# Changing a minibinder against CDC14A

The target is isoform 4 of the dual specificity protein phosphatase CDC14A.

Target sequence: MAAESGELIGACEFMKDRLYFATLRNRPKSTVNTHYFSIDEELVYENFYADFGPLNLAMVYRYCCKLNKKLKSYSLSRKKIVHYTCFDQRKRANAAFLIGAYAVIYLKKTPEEAYRALLSGSNPPYLPFRDASFGNCTYNLTILDCLQGIRKGLQHGFFDFETFDVDEYEHYEVILFTPLKPTFLISKSIM

Starting binder sequence: MSEEELEEIKRAYRSLQQSFFFIVLSGIDRPEKKKGLKPMQKHLDEVLPFAEKLVEENPDDEEIKILYSALQELRAAVDFMLSQ

Backbone model:
């Protein structure tokens, strides 16, 4: 949904008159009415081969903390908040995944509702994530698929951002993080 | 054996485990999930011998042993999902 003013035409609306996602060609400057921010240079995917995302749960957590802080900030309380990204297809896909995940986790949207918001306005299509396979990608993981995974992970208690120990997750590099062990994921996915 | 090689194997595990998480938990139909899981099987076959070599060369290193065990568990999980 486009914003009420011309400055946000074509932006995706996540909270009415408050939270937006935009793909911009140029770095915007914040104004008295609008606060712009980007995570494109801050939350960077560590690839193995040609994979470029989605960003891991620690980065989703850090993004959600950052966005929650901005939404609760007194100095930003009267401004629209715009998460912007660039036209680099890989960075844009990860940025969209982050705010989509935020919508599922904190705005209580279904993955389908969050994805619909990402497709609103005049935004180009999102590049699907490729798997970590070597060579030609034979399988595409869409942003919608990843958001469905986030919702199912929440529903089954694989993670809970109220108790998430980001230092533990990053220190053990997900290897010892029991809720994400493959056998545990299988047991819940079958049910 | 270099620290560089260990870090490459760790990055491989992180990427593969993340793919497994999202593929398995998505609403994707089971045949389509298998398309995403099959290349992981091959990739793990390529990585596992290097992890095994690191364990053999560093028998007292618990981190390396845990990483190897995690890779084996992921391989078994991929196999299980492909057999369904």
């Amino acid at each position: 949904m486009a914003a009420e003013s011309g400055e946000l035409i074509g932006a995706c609306e996540f909270m009415k008159d408050r939270l937006y996602f935009a793909t911009l060609r140029n770095r915007p400057k914040s104004t008295v009415n609008t606060h712009y921010f980007s995570i494109d240079e801050e939350l960077v995917y560590e690839n193995f081969y040609a994979d470029f995302g989605p960003l891991n749960l620690a980065m989703v957590y850090r993004y959600c903390c950052k966005l929650n802080k901005k939404l609760k900030s007194y100095s930003l309380s009267r401004k629209k908040i715009v998460h912007y990204t660039c036209f680099d297809q890989r960075k844009r896909a990860n940025a969209a995944f982050l705010i989509g995940a935020y919508a599922v986790i904190y705005l209580k949207k279904t993955p389908e509702e969050a994805y619909r918001a990402l497709l609103s306005g005049s935004n180009p299509p999102y590049l699907p994530f490729r798997d970590a396979s070597f060579g030609n990608c034979t399988y595409n993981l869409t942003i919608l698929d990843c958001l469905q995974g986030i919702r199912k992970g929440l529903q089954h208690g694989f993670f809970d951002f109220e108790t998430f120990d980001v230092d533990e997750y990053e220190h053990y590099e997900v290897i010892l993080f029991t809720p994400l062990k493959p056998t545990f994921l299988i047991s819940k996915s079958i049910m | 054996m270099s620290e560089e090689e260990l870090e490459e194997i760790k990055r491989a595990y992180r990427s593969l485990q993340q793919s497994f998480f999202f593929i398995v938990l998505s609403g994707i139909d089971r045949p389509e999930k298998k398309k995403g899981l099959k290349p992981m099987q091959k990739h793990l076959d390529e990585v596992l011998p290097f992890a095994e070599k690191l364990v053999e060369e560093n028998p007292d290193d618990e981190e390396i042993k845990i990483l190897y065990s995690a890779l084996q568990e992921l391989r078994a999980a991929v196999d299980f999902m492909l057999s369904q």

All structures and outcomes here are computed predictions, not measurements.

## Lys10 to Arg

Lys10, in the binder's first helix, forms a salt bridge with the target's Glu173. Is changing it to Arg likely to hurt the interaction?

No, predicted binding stays about the same, and the starting design remains the reference that mutants must beat. Arg10 only grazes Glu173, which suggests the salt bridge contributes little.

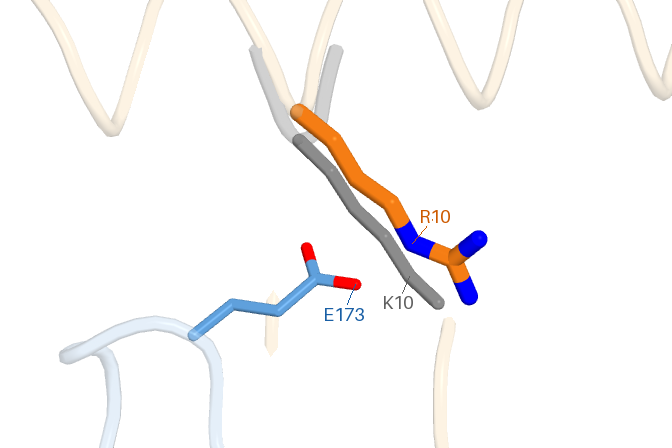
Lys10 to Arg beside the target's Glu173, with the old side chain gray, the new one orange and target residues blue. Each close-up shows one of several predicted models, with close polar atoms joined by dashes; the text follows the consensus of the predictions, so the two can differ.

## Ser15 to Ala and Glu73 to Pro

The binder's Ser15 hydrogen-bonds to the target's Tyr45 and Asp51. Glu73, in the third helix, rests against the target's Pro182 and Thr183 and hydrogen-bonds to the latter. Would you keep a mutant with Ala and Pro in their places?

It hardly matters: modelled binding holds steady, and the reference stays. Both new residues make only faint contact, so the lost hydrogen bonds appear dispensable, though new packing elsewhere may compensate.

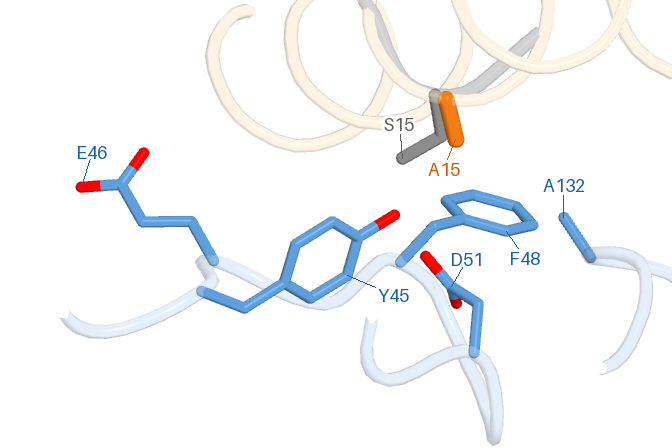
Ser15 to Ala, with the target's Tyr45, Glu46, Phe48, Asp51 and Ala132.

## Ser19 to Trp

Ser19, in the binder's first helix, just brushes the target's Asp131 and Ala132. What's the verdict on Trp here?

Favorable: predicted binding is stronger, and this mutant becomes the reference. Trp19 lies against the target's loop residues Phe129, Arg130, Asp131, Tyr139 and Leu141. Its broad ring probably covers surface that serine cannot reach.

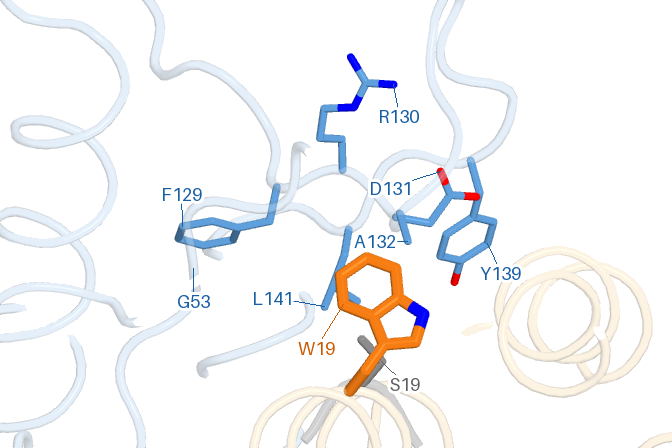
Ser19 to Trp among the target's Phe129, Arg130, Asp131, Tyr139 and Leu141.

## Tyr13 to Ile and Gln17 to Leu

In the binder's first helix, Tyr13 leans on the target's Val174, and Gln17 hydrogen-bonds to the backbone of its Leu180. Would Ile and Leu harm the interaction?

Yes, they are predicted to weaken it, and neither is kept. Leu17 picks up Val174 but has no side-chain group for hydrogen bonding, while Ile13 finds no stable partner. The binder's Gln18 also loses hydrogen bonds. Either change could be responsible.

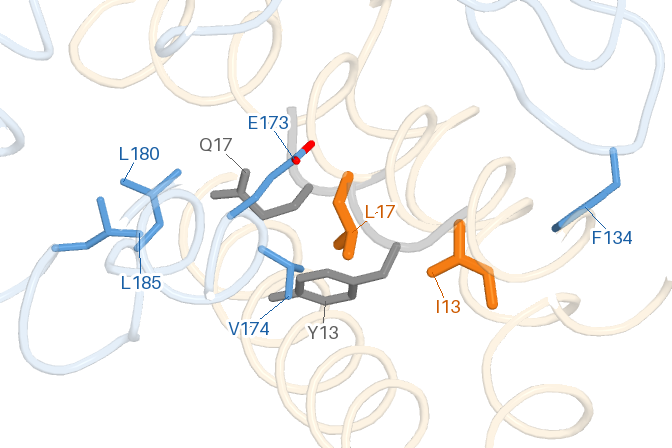
Tyr13 to Ile and Gln17 to Leu, near the target's Glu173, Val174 and Leu180.

## Trp19 to Glu

The binder's Trp19 spans five target residues, including Asp131. Would you keep or drop a mutant with Glu there?

Either choice is reasonable, since computed binding is about equal, and the reference retains Trp. Glu19 sits close to the like-charged Asp131 but hydrogen-bonds to the backbone of the target's Ala132. The binder shifts, and its Phe20 and Phe80 gain contacts. That rearrangement may offset the missing ring.

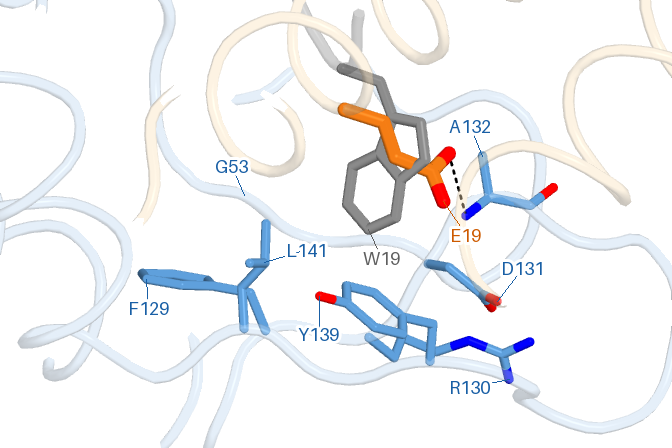
Trp19 to Glu, with the target's Phe129, Asp131, Ala132 and Tyr139.

## Arg11 to Asn and Glu32 to Trp

The binder's Arg11 lies against the target's Glu46, while Glu32, in the second helix, skims its Tyr139. How would you judge Asn and Trp at these positions?

Unfavorably: modelled binding weakens, so the reference stands. Asn11 meets the target's Phe48, and Trp32 settles on Tyr139. Removing a positive charge near Glu46 may outweigh that packing, but the two changes cannot be separated.

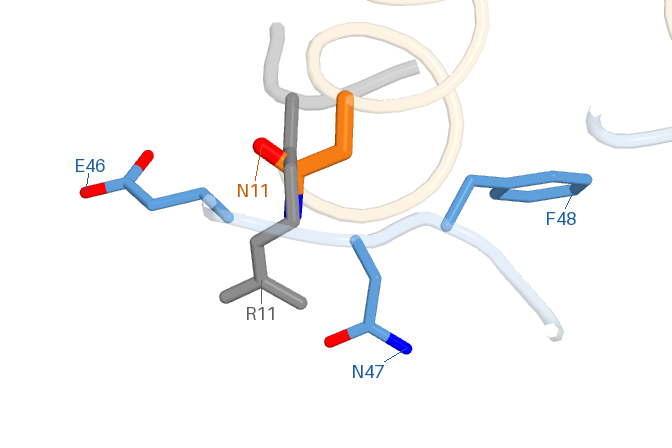
Arg11 to Asn beside the target's Glu46, Asn47 and Phe48.

## Phe20 to Glu and Ile23 to Phe

In the binder's first helix, Phe20 nestles against the target's Pro182, Leu185 and Ile186, and Ile23 touches its Tyr139. Are Glu at 20 and Phe at 23 likely to do damage?

Yes, predicted binding falls, and both are discarded. Phe23 reaches the target's Tyr139 and Leu141, but Glu20 holds no lasting contact and the binder moves. A charge facing a nonpolar patch is a plausible cause, although the bulkier Phe23 could contribute.

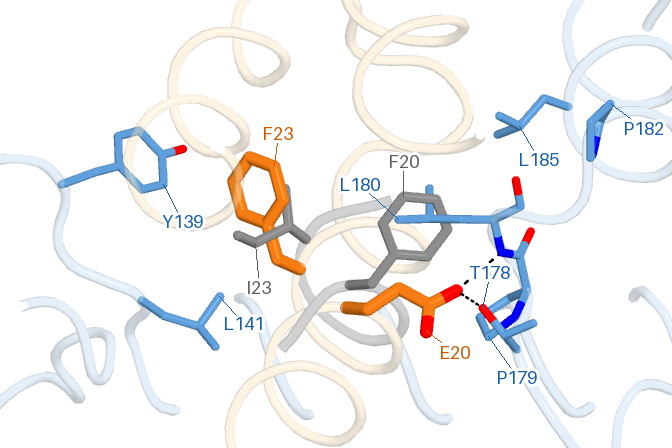
Phe20 to Glu and Ile23 to Phe, with the target's Tyr139, Leu141, Pro182 and Leu185.

## Lys35 to Arg

Lys35, in the binder's second helix, rests on the target's Tyr139. Is an Arg mutant worth keeping?

It makes no real difference to predicted binding, and Lys stays. Arg35 keeps the charge but has less contact with Tyr139, suggesting this contact is a minor one.

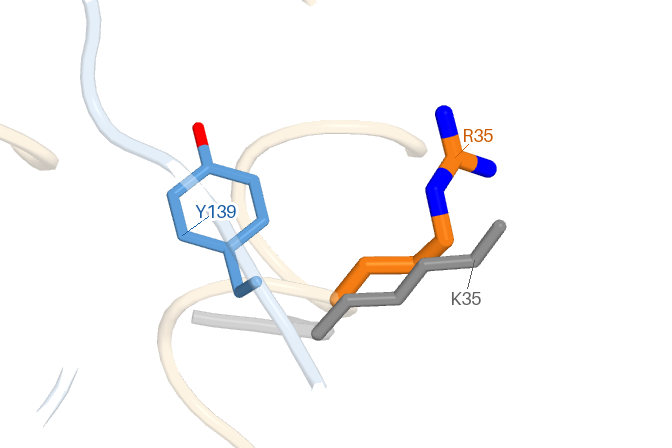
Lys35 to Arg next to the target's Tyr139.

## Pro39 to Ala

Pro39, also in the binder's second helix, makes only glancing contact with the target's Asp131. What's the verdict on Ala?

Indifferent: computed binding is much the same, as is the choice of reference. Ala39 brushes the target's Asp131, Thr138 and Tyr139, probably being too short to press against them.

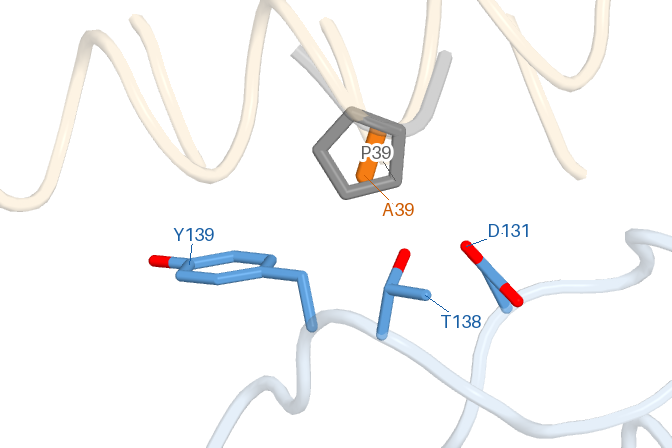
Pro39 to Ala near the target's Asp131, Thr138 and Tyr139, with the old binder laid onto the new pose.

## Arg14 to Lys and Trp19 to Thr

The binder's Arg14 forms a salt bridge with the target's Glu46, and Trp19 covers the patch around its Phe129 and Leu141. Would Lys and Thr hurt the interaction?

Yes, the model predicts weaker binding, and the reference is retained. Lys14 pairs with the target's Glu173 instead, while Thr19 has no consistent contact. Losing the ring without the compensation seen for Glu may explain this, though Lys14 could share the blame.

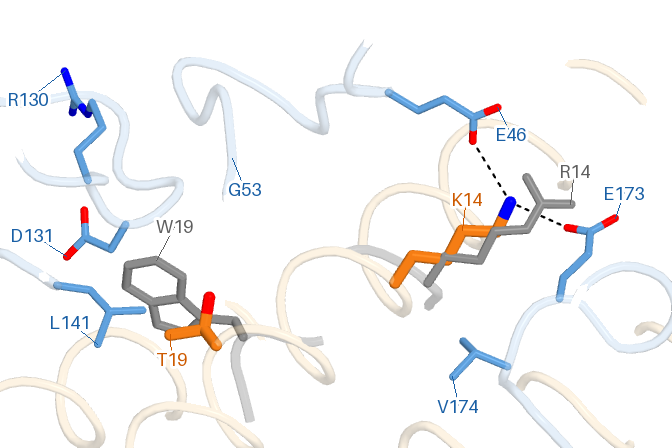
Arg14 to Lys and Trp19 to Thr, with the target's Glu46, Asp131, Leu141 and Glu173.

## Pro39 to Ile

The binder's Pro39 still only skims the target's Asp131. Would you keep or drop Ile here?

Keep it: predicted binding improves, making this mutant the reference. Ile39 fits against the target's Asp131, Thr138 and Tyr139, and the binder's Glu32 gains a backbone hydrogen bond to Tyr139. Since Ala makes no difference, the benefit probably comes from the larger side chain rather than from removing proline.

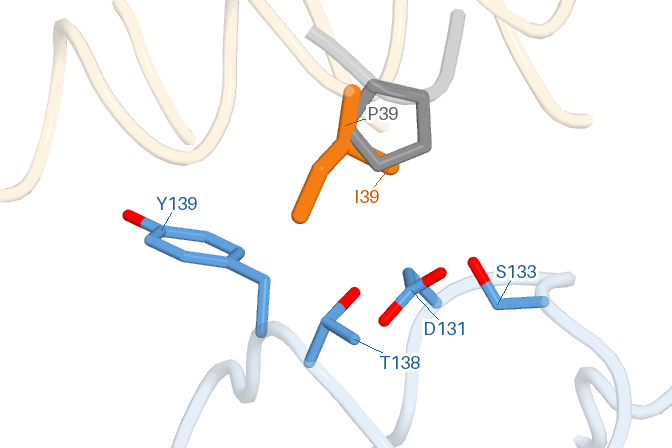
Pro39 to Ile, with the target's Asp131, Ser133, Thr138 and Tyr139.

## Phe22 to Leu and Gly27 to Asp

The binder's Phe22 sits among the target's Pro54, Phe97, Cys146 and Ile150. Gly27, in the loop after the first helix, makes a backbone hydrogen bond to the target's Gln148. What's the verdict on Leu and Asp?

Very favorable: predicted binding is far stronger, and both join the reference. Leu22 contacts the target's Pro54, Leu141, Cys146 and Gly149. Asp27 preserves the backbone bond and adds a salt bridge to the target's Lys152, despite the nearby negative charge of its Glu112. A better nonpolar fit, the new charge pair or both may be at work.

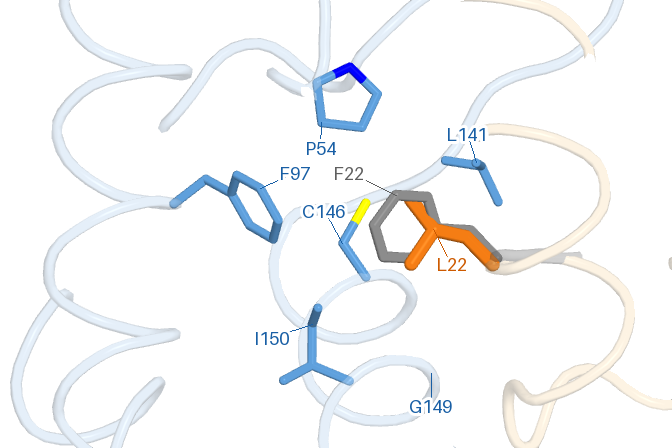
Phe22 to Leu among the target's Pro54, Phe97, Leu141, Cys146, Gly149 and Ile150.

## Lys10 to Glu

In the current reference, the binder's Lys10 has no regular target partner. Is reversing its charge with Glu likely to hurt?

No, modelled binding is essentially unchanged, and Lys remains. Glu10 touches the target's Tyr172 to no evident benefit. With Arg also tolerated, charge seems unimportant here.

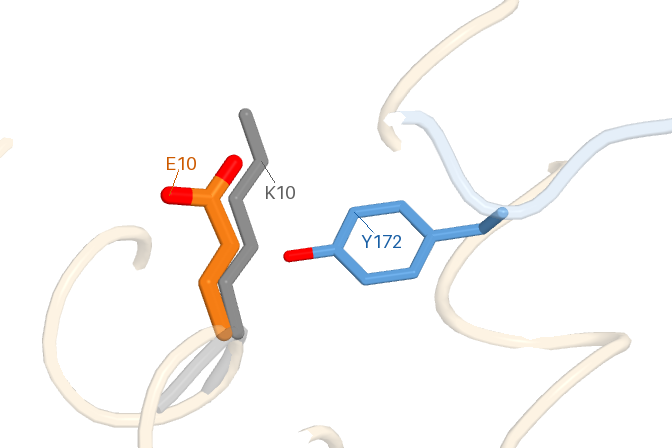
Lys10 to Glu beside the target's Tyr172.

## His43 to Asn

His43, in the binder's second helix, contacts the target's Phe48, Tyr49, Ala132 and Ser133 and hydrogen-bonds to Ser133. Would you keep or drop Asn?

Drop it: predicted binding suffers, so His stays. Asn43 maintains the hydrogen bond but loses the packing. The histidine ring probably matters because it fits between two target loops.

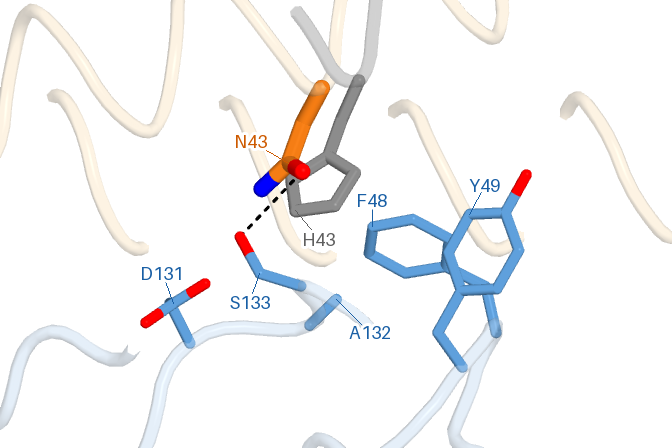
His43 to Asn, with the target's Phe48, Tyr49, Ala132 and Ser133.

## Arg14 to Ser and Glu73 to Lys

The binder's Arg14 pairs with the target's Glu46, while Glu73 now only grazes its Pro182 and Thr183. How do Ser and Lys fare?

Well: computed binding strengthens, and this mutant becomes the reference. Ser14 hydrogen-bonds to the target's Asn56, and Lys73 lies along its Ile175 and Thr178. The binder's Phe20 and Phe21 gain contacts with the target's Phe177 and Leu176, respectively. A closer fit to that loop may outweigh the lost salt bridge, though neither change is tested alone.

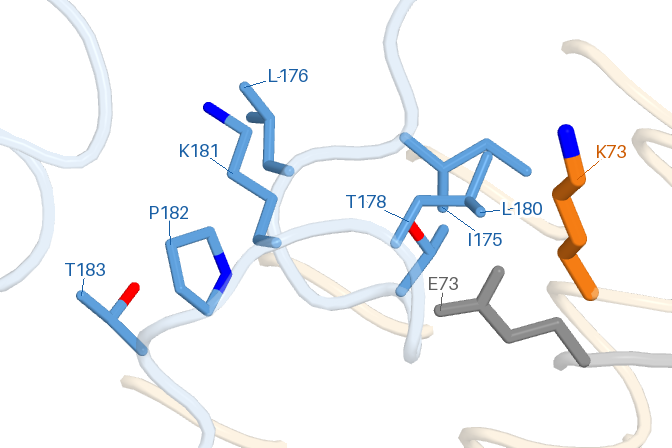
Glu73 to Lys, with the target's Ile175, Thr178, Pro182 and Thr183.

## Phe21 to His

Phe21, in the binder's first helix, is surrounded by the target's Leu57, Gly153, Phe159, Leu176 and Phe177. Is His likely to hurt the interaction?

Yes, predicted binding is far weaker, and Phe stays. His21 gives up all those contacts and touches the target's Leu180 instead. Its smaller, polar ring probably suits this oily pocket poorly.

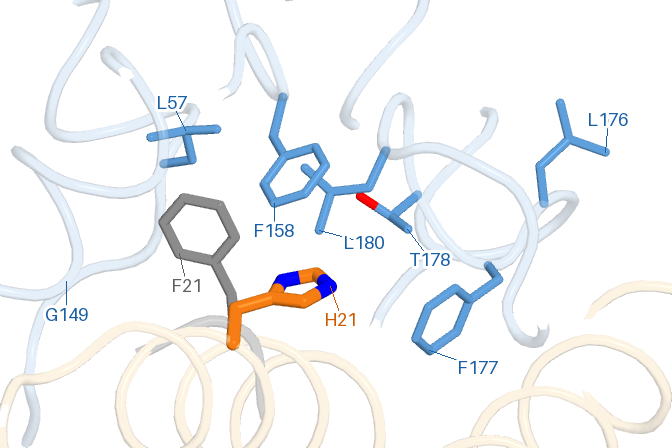
Phe21 to His among the target's Leu57, Phe158, Leu176, Phe177 and Leu180.

## Arg11 to Glu and Gln18 to Arg

The binder's Arg11 lies along the target's Glu46, Asn47 and Phe48, hydrogen-bonding to the Asn47 backbone. Gln18 touches the target's Leu55 and Asn56 and bonds to the Leu55 backbone. Would you keep a mutant with Glu at 11 and Arg at 18?

No, modelled binding drops sharply, and the reference stands. Arg18 gains a hydrogen bond to the target's Tyr45 and a salt bridge to its Glu173, but Glu11 faces the like-charged Glu46. Both backbone bonds vanish and the binder shifts. Repulsion, crowding by Arg18 or both could be responsible.

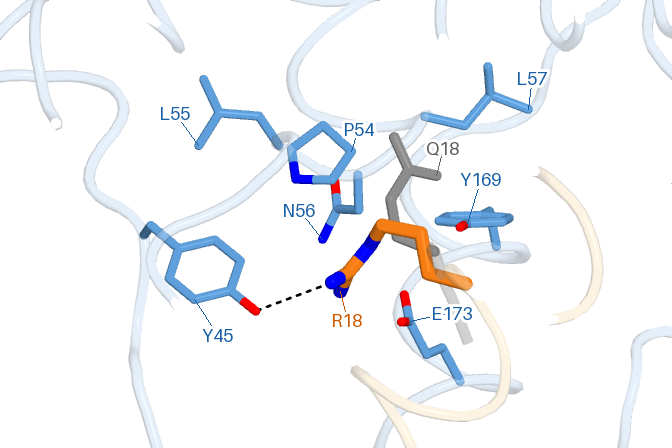
Gln18 to Arg, with the target's Tyr45, Leu55, Asn56 and Glu173.

## What the predictions favor

The best design carries Arg14 to Ser, Ser19 to Trp, Phe22 to Leu, Gly27 to Asp, Pro39 to Ile and Glu73 to Lys. It is predicted to bind far better than the starting design, with a confidently modelled interface.

Final binder sequence: MSEEELEEIKRAYSSLQQWFFLIVLSDIDRPEKKKGLKIMQKHLDEVLPFAEKLVEENPDDEEIKILYSALQKLRAAVDFMLSQ

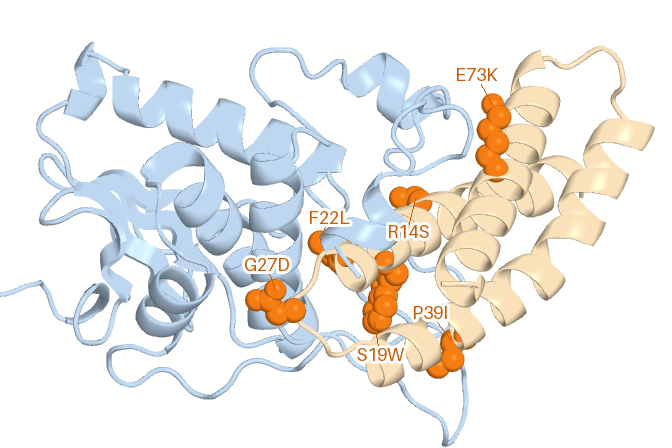
The final complex, with the target pale blue, the binder pale orange and side chains that differ from the start as orange spheres.

The predictions favor a largely nonpolar core on the binder's first helix. The clearest case is Phe21, in the target pocket formed by Leu57, Phe159, Leu176 and Phe177. Trp19 suits the patch around the target's Phe129 and Tyr139, although Glu does about as well in a shifted pose. On the second helix, the target's loops favor the bulk of Ile39 and the ring of His43.

Evidence from paired changes is less certain. It supports nonpolar Phe20 and Leu22, an acidic residue at 27 near the target's Lys152, and Ser14 together with Lys73. It also favors retaining Arg11 near the target's Glu46, along with Tyr13, Gln17 and Gln18. Binder positions 10 and 35 tolerate the changes tried.

The predictions argue against polar or charged side chains at binder positions 20 and 21, a smaller residue at 43, and a negative charge facing the target's Glu46. They also give little reason to value a salt bridge for its own sake, since several come and go without a matching change in predicted binding.